Editing a minibinder against a Bacillales phage metallopeptidase domain-containing protein

Target sequence: MNLKKSVLNRLVSDMLLRSGSGVAVKLESRFPGGRLIGGKYGMDAHAVTMYTEVIQQQCLQLFGSLESVYDYFTVVFAHELGHAMDDELSVMIERLDAAEDERARTEIALQIEEKAWSYARGWLTEVDPSFISVIIEQSLAAYHEELAPVTA

Starting binder, 82 residues: SEEAFLKGVEILKELEKGDYDKVLQVQQVVVKSPNDAQKKIVLEKVDAIYDVFDEPEDNEEVQAKLEKAKQSLISFLEALAQ

Here is the predicted structure of the unmutated complex.
């Protein structure tokens, strides 16, 4: 099943206008190597690539149907644009690379992701807030689990 | 910029029905324009191209609609590049 590319292209244009971002955007079917990555911001190229077959797979896994797949695409795209608009991203990546232990790396990675979601929420005014919250919680769940205090 | 508009024209001249990726590239030209009126006009003309792309048939009538939509946008971008 293929998403309607005219709809995707219009969603991209609308979001670029809202965010003021100058990123280049590319739509591809799959991420190289078979990983389930729905979208990716590349700092070097200043570009976002969206992987439309993966978007469908992720939407099915999380929500059980493709009924909301265009909203799902929009939420994931807004997140990647959040990275593109984050002036501190390169500094935070340097801190991540320099981190001495796994907990420190996880804390820095979580901060990077939370900041991207902070931008994205500001642009997602026409998407149901509870739908957005489910996606954000799923995306951050592994970080929260890893950073949870030991209680035994 | 004038260079970006002329690149958009080059893409449109070779555009065939179903080349959604190429239309996306042309759209990105307009997002970088500082002029809101220019953005609106380009996006309206791009919508006409999408409407033709979304038609299930590809006959002489559809091809004529495509050429008309392409020329309308080409002419506008060429004027902006002057």
């Amino acid at each position: 099943m293929n998403l309607k590319k005219s709809v995707l292209n219009r969603l991209v244009s609308d979001m670029l206008l809202r965010s003021g971002s100058g990123v280049a955007v590319k739509l591809e079917s799959r991420f190289p190597g078979g990983r389930l990555i729905g979208g990716k911001y590349g700092m070097d190229a200043h570009a976002v690539t969206m992987y439309t077959e993966v978007i469908q797979q992720q939407c099915l896994q999380l929500f059980g149907s493709l009924e909301s797949v265009y909203d799902y695409f929009t939420v994931v795209f807004a997140h990647e644009l959040g990275h593109a608009m984050d002036d501190e991203l390169s500094v935070m990546i340097e801190r991540l690379d320099a981190a001495e232990d796994e907990r420190a790396r996880t804390e820095i990675a979580l901060q990077i992701e939370e900041k991207a979601w902070s931008y994205a929420r500001g642009w997602l005014t026409e998407v149901d807030p509870s739908f957005i919250s489910v996606i954000i919680e799923q995306s951050l769940a592994a970080y929260h689990e890893e950073l949870a205090p030991v209680t035994a | 910029s004038e260079e970006a508009f002329l690149k958009g024209v080059e893409i449109l001249k070779e555009l065939e029905k179903g080349d959604y990726d190429k239309v996306l590239q042309v759209q990105q030209v307009v997002v970088k324009s500082p002029n809101d009126a220019q953005k609106k006009i380009v996006l309206e003309k791009v919508d006409a191209i999408y409407d033709v792309f979304d038609e299930p048939e590809d006959n002489e009538e559809v091809q004529a609609k495509l050429e008309k939509a392409k020329q309308s946008l080409i002419s506008f971008l060429e004027a902006l590049a002057q």

The site on the target comprises a helix spanning K5 to R18, a loop from G20 to V23, and the strand that follows. The binder faces it with helices 2 and 3. All structures and outcomes here are computed predictions rather than experimental measurements. Each step edits the template, meaning the best binder so far, and an edit is carried forward only where stated.

Step 1. Problem: Would K39→Y tighten or loosen the grip on the target? Solution: Loosen it greatly, by prediction. Binder K39, on helix 3, rests against target L17, but with tyrosine no reliable binding pose emerges. A rigid ring may not fit where the flexible lysine lies.

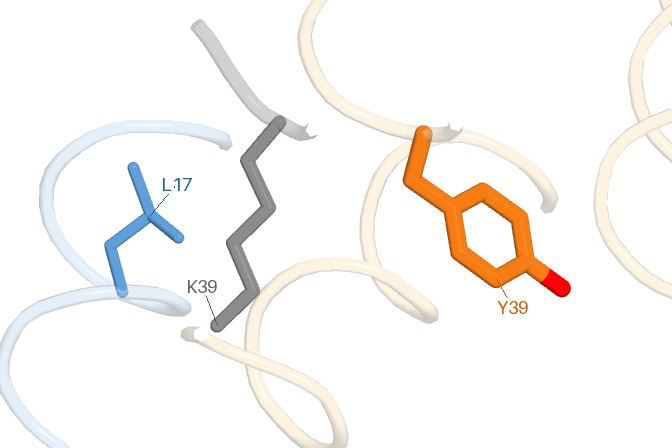
K39→Y beside target L17, with the variant laid onto the template's pose, the old side chain gray, the new one orange and the target's residue blue. The close-ups each come from a single predicted structure, whose polar contacts are dashed; only those that persist from model to model count as bonds in the text.

Step 2. Problem: Can you tell me whether D47→Q damages the interface? Solution: Yes, predicted binding suffers badly. Binder D47, on helix 3, forms a salt bridge with target R10. Neutral glutamine leaves the binder's placement uncertain, suggesting that this template depends on the charge pair.

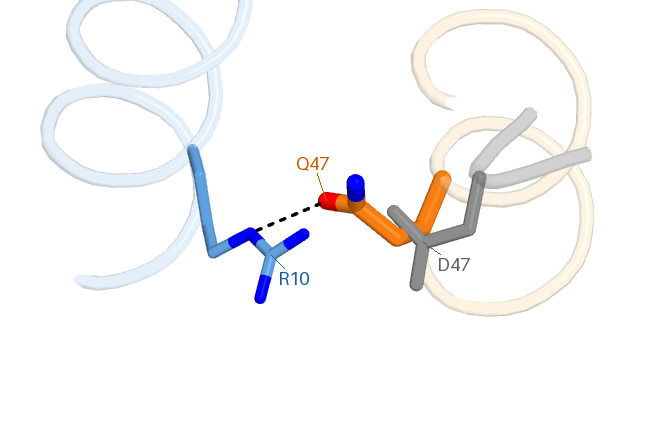
D47→Q beside target R10.

Step 3. Problem: Would V31→L be a step backward for this binder? Solution: No, in the model it is more like standing still. Binder V31, on helix 2, touches target L16. The longer leucine also reaches target L17, without apparent benefit.

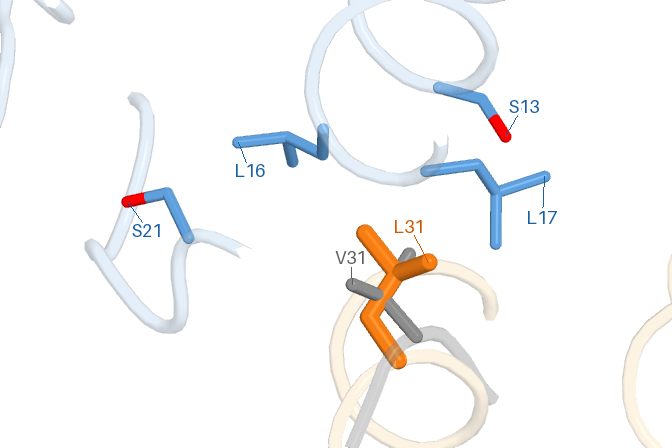
V31→L with target S13, L16, L17 and S21.

Step 4. Problem: Would L24→Q tighten or loosen the grip? Solution: It is predicted to loosen it sharply. Binder L24, on helix 2, nestles against target N9, V12 and L27, whereas the glutamine variant has no dependable pose. A polar amide probably suits this largely hydrophobic patch poorly.

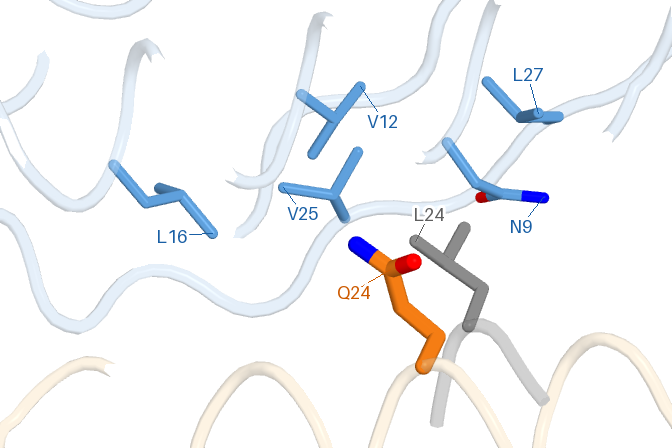
L24→Q with target N9, V12, L16, V25 and L27.

Step 5. Problem: Does V31→F damage the interface? Solution: No, binding is expected to hold. Phenylalanine touches target S13, L16 and L17, where valine meets only L16. However, binder Q27 loses its hydrogen bond to the backbone of target N9, so gain and loss may cancel.

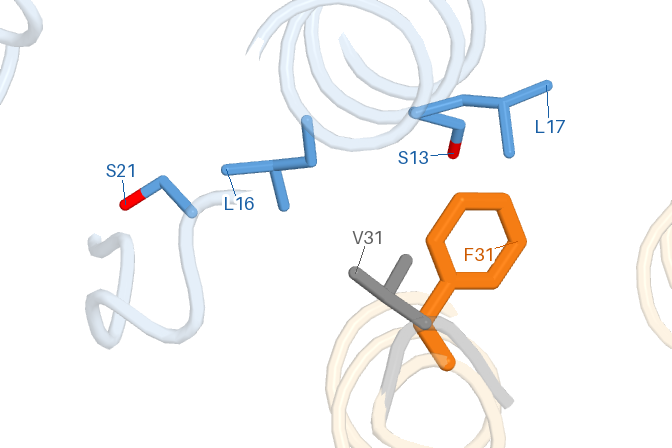
V31→F with target S13, L16, L17 and S21.

Step 6. Problem: Would D47→W set this binder back? Solution: Yes, computed binding worsens greatly. Tryptophan cannot keep the salt bridge to target R10, and the binder can no longer be placed with confidence. Since glutamine fares similarly on this template, lost charge is a simpler explanation than added bulk.

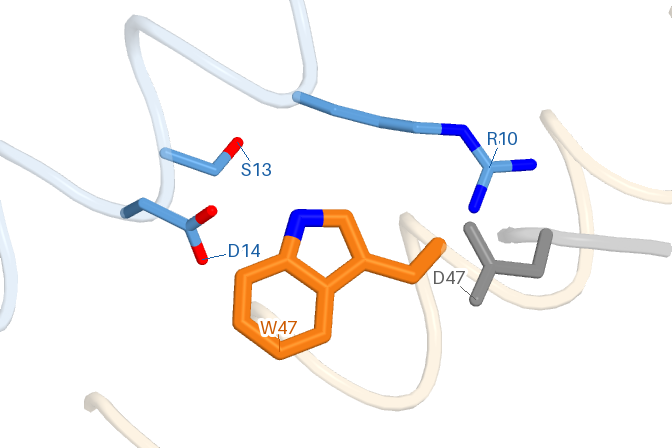
D47→W with target R10, S13 and D14.

Step 7. Problem: Would Y50→W strengthen or weaken the hold on the target? Solution: Weaken it severely, the model predicts. Binder Y50, on helix 3, lies against target S6, N9 and R10 and hydrogen-bonds to N9. Tryptophan yields no trustworthy pose, perhaps because it is larger and lacks the hydroxyl.

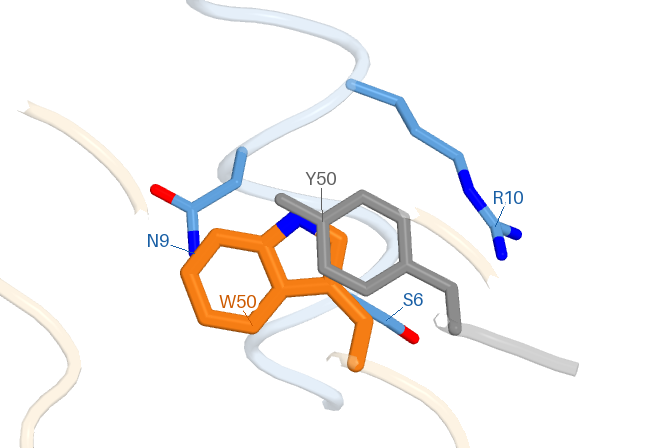
Y50→W with target S6, N9 and R10.

Step 8. Problem: Can you tell me whether Q27→I harms the interface? Solution: No, predicted binding benefits greatly, and this variant becomes the template. Binder Q27, on helix 2, hydrogen-bonds to the backbone of target N9. Isoleucine instead presses against target S13, L16 and L17, and covering those leucines plausibly outweighs the lost bond. Its neighbours adjust too: binder Q28 moves its hydrogen bond from the backbone of target V25 to that of V23, binder Y20 trades a hydrogen bond with target N9 for packing, and binder L24 leaves N9.

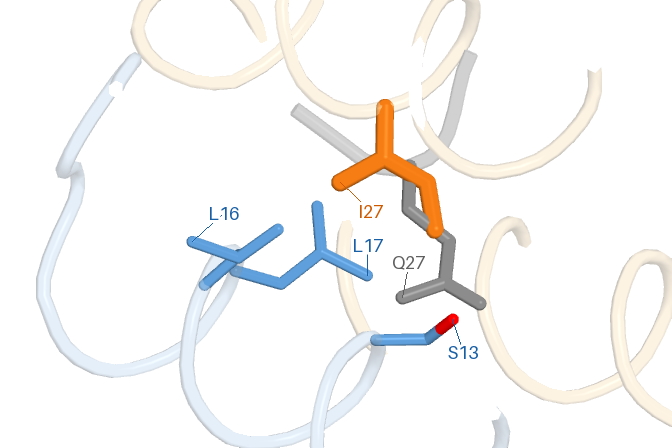
Q27→I with target S13, L16 and L17, the old binder laid onto the new pose.

Step 9. Problem: Would Y50→A be a step backward? Solution: Yes, modelled binding is far worse. In this template, binder Y50 lies along target N9 and R10 and hydrogen-bonds to target S13. Alanine removes both ring and hydroxyl, which probably explains why no convincing pose remains.

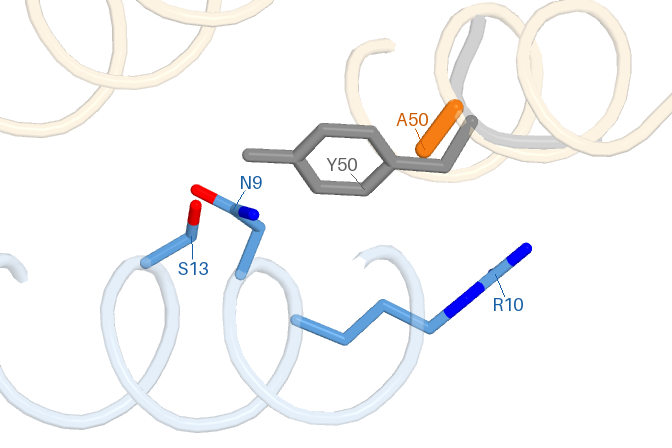
Y50→A with target N9, R10 and S13, the variant laid onto the template's pose.

Step 10. Problem: Would I27→H tighten or loosen the grip? Solution: Loosen it a great deal, by prediction. Histidine keeps isoleucine's contacts with target S13 and L17 but loses L16. Binder V31 also leaves target S21, and binder K39 loses its hydrogen bond to the backbone of target L17. A flat, polar ring seems a poor match for the two leucines.

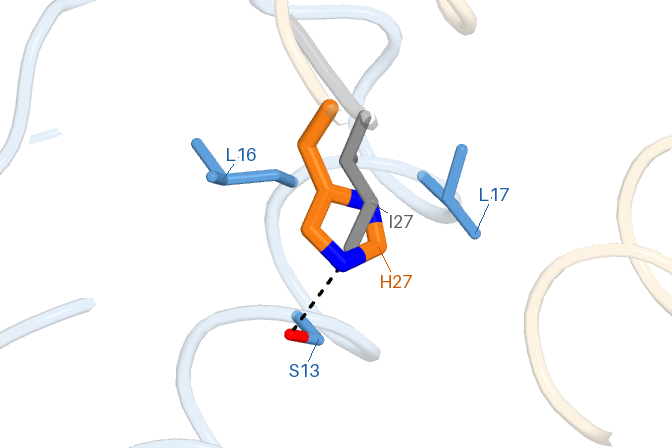
I27→H with target S13, L16 and L17.

Step 11. Problem: Does D58→E damage the interface? Solution: No, computed binding holds. This binder loop position keeps its negative charge, and neither side chain makes lasting contact with the target.

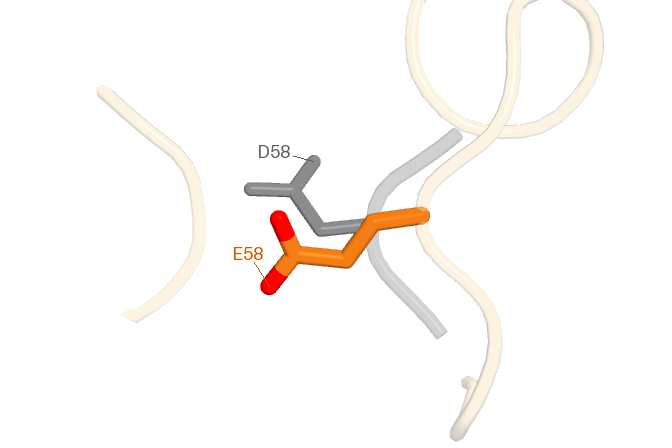
D58→E, with no target residue near enough to draw.

Step 12. Problem: Would V31→L be a step backward on the current template? Solution: Yes, predicted binding worsens sharply, unlike in step 3. Binder V31 now sits against target L17, G20 and S21. Leucine keeps those partners, but binder Q28 stops packing against target V23. There may be less room beside the target loop, although the contacts hardly explain so large a drop.

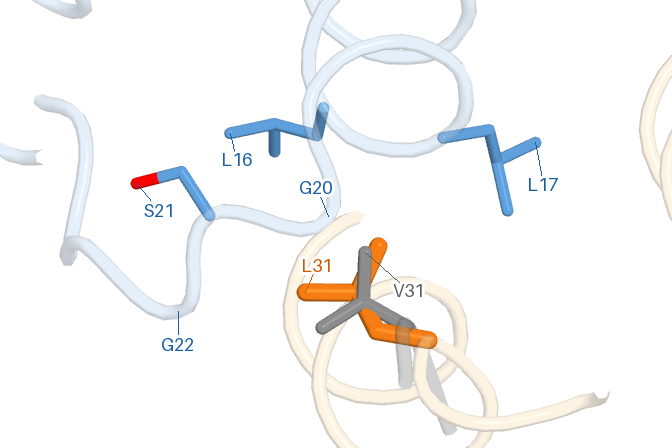
V31→L with target L16, L17, G20, S21 and G22.

Step 13. Problem: Would P34→L tighten or loosen the grip? Solution: Tighten it, the model predicts, and the edit joins Q27→I in the template. Binder P34, in a loop, has no stable target contact, and leucine only grazes target L17. Elsewhere, binder L24 and Y50 gain packing against target S13, and binder Q28 against target G22. Binder V31, L43 and D54 lose contacts with target S21, S13 and S6, respectively. The benefit may be indirect, with the removal of a rigid proline letting the helices settle differently.

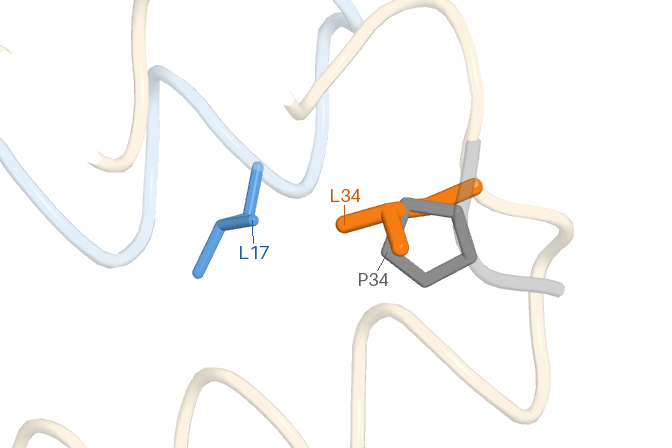
P34→L beside target L17.

Step 14. Problem: Can you tell me whether K32→S hurts the interface? Solution: No, binding is expected to stay about the same. Binder K32, on helix 2, merely brushes target G20 and G22, so little seems lost when serine makes no persistent contact.

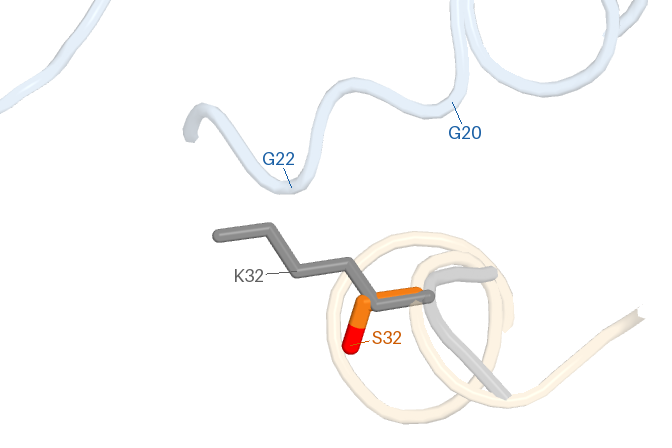
K32→S with target G20 and G22.

Step 15. Problem: Would L24→P set the binder back? Solution: No, the prediction is closer to standing still. Proline keeps leucine's contact with target V12 but not S13, while binder Y50 loses packing against target S13 and gains a hydrogen bond to the backbone of target N9. Proline usually strains a helix, but its nonpolar ring may suit this patch in a way glutamine does not.

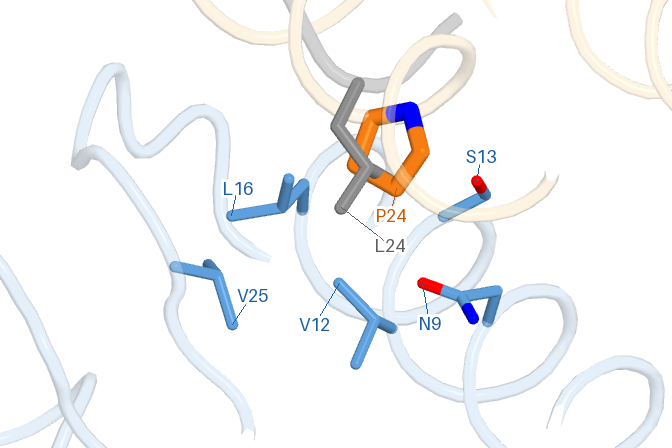
L24→P with target N9, V12, S13, L16 and V25.

Step 16. Problem: Would D47→Q tighten or loosen the current template's grip? Solution: Neither, by prediction. The salt bridge to target R10 becomes a hydrogen bond. In contrast to step 2, the improved packing elsewhere may make this charge dispensable, especially as binder D51 and D54 also pair with R10 in this template.

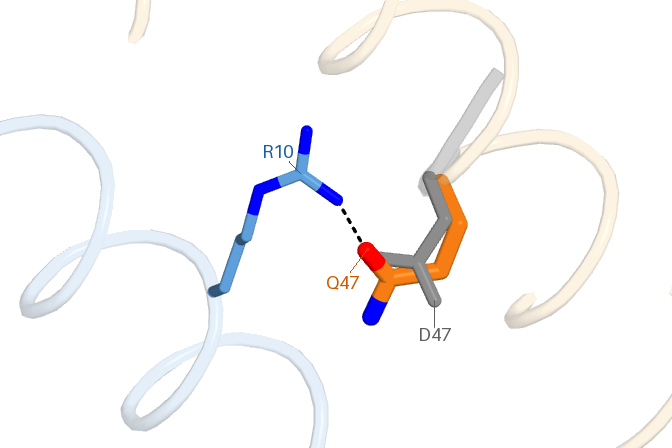
D47→Q beside target R10.

Step 17. Problem: Does K39→W damage the interface? Solution: Yes, modelled binding suffers heavily. Binder K39 both leans on target L17 and hydrogen-bonds to its backbone. Tryptophan, like tyrosine, gives no reliable pose, suggesting that a bulky aromatic cannot replace the slender, charged lysine.

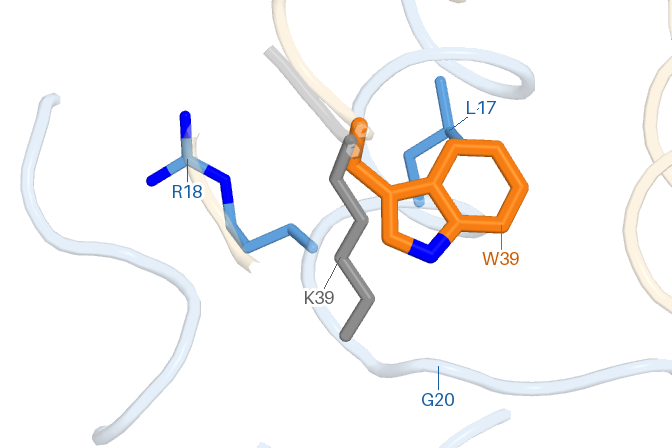
K39→W with target L17, R18 and G20, the variant laid onto the template's pose.

The best design overall carries Q27→I + P34→L and is predicted to bind far better than the start, with a confidently modelled interface.

Final sequence: SEEAFLKGVEILKELEKGDYDKVLQVIQVVVKSLNDAQKKIVLEKVDAIYDVFDEPEDNEEVQAKLEKAKQSLISFLEALAQ

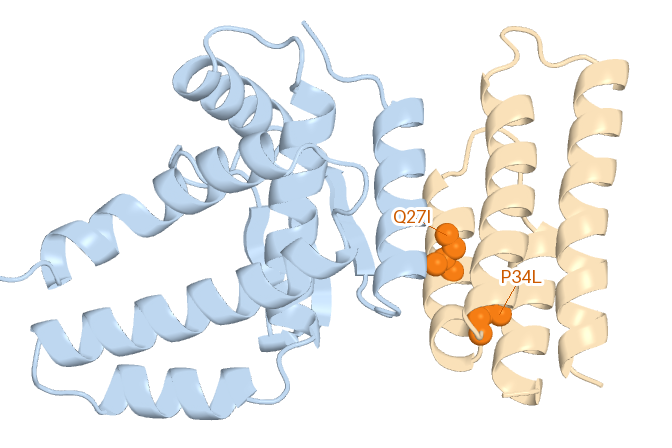
The whole final complex, with the target pale blue, the binder pale orange and the side chains from Q27→I + P34→L as orange spheres.

What does this target want from a binder? The predictions favor hydrophobic cover for target L16 and L17, centred on binder I27, with V31, V42 and L43 also gathered around L17. They favor lysine at binder position 39 and tyrosine at 50, each combining packing with hydrogen bonding, along with a nonpolar residue at 24 against target V12 and leucine over proline at 34. Acidic binder residues 47, 51 and 54 surround target R10, although the best design tolerates glutamine at 47. Binder Y20 and Q28 contact the two ends of the site, but no edit tests them.

The predictions argue against glutamine or histidine at binder position 27, glutamine at 24, aromatics at 39, and alanine or tryptophan at 50. They also favor keeping valine over leucine at 31 once it faces the target loop, since an edit tolerated on one template can be costly on another.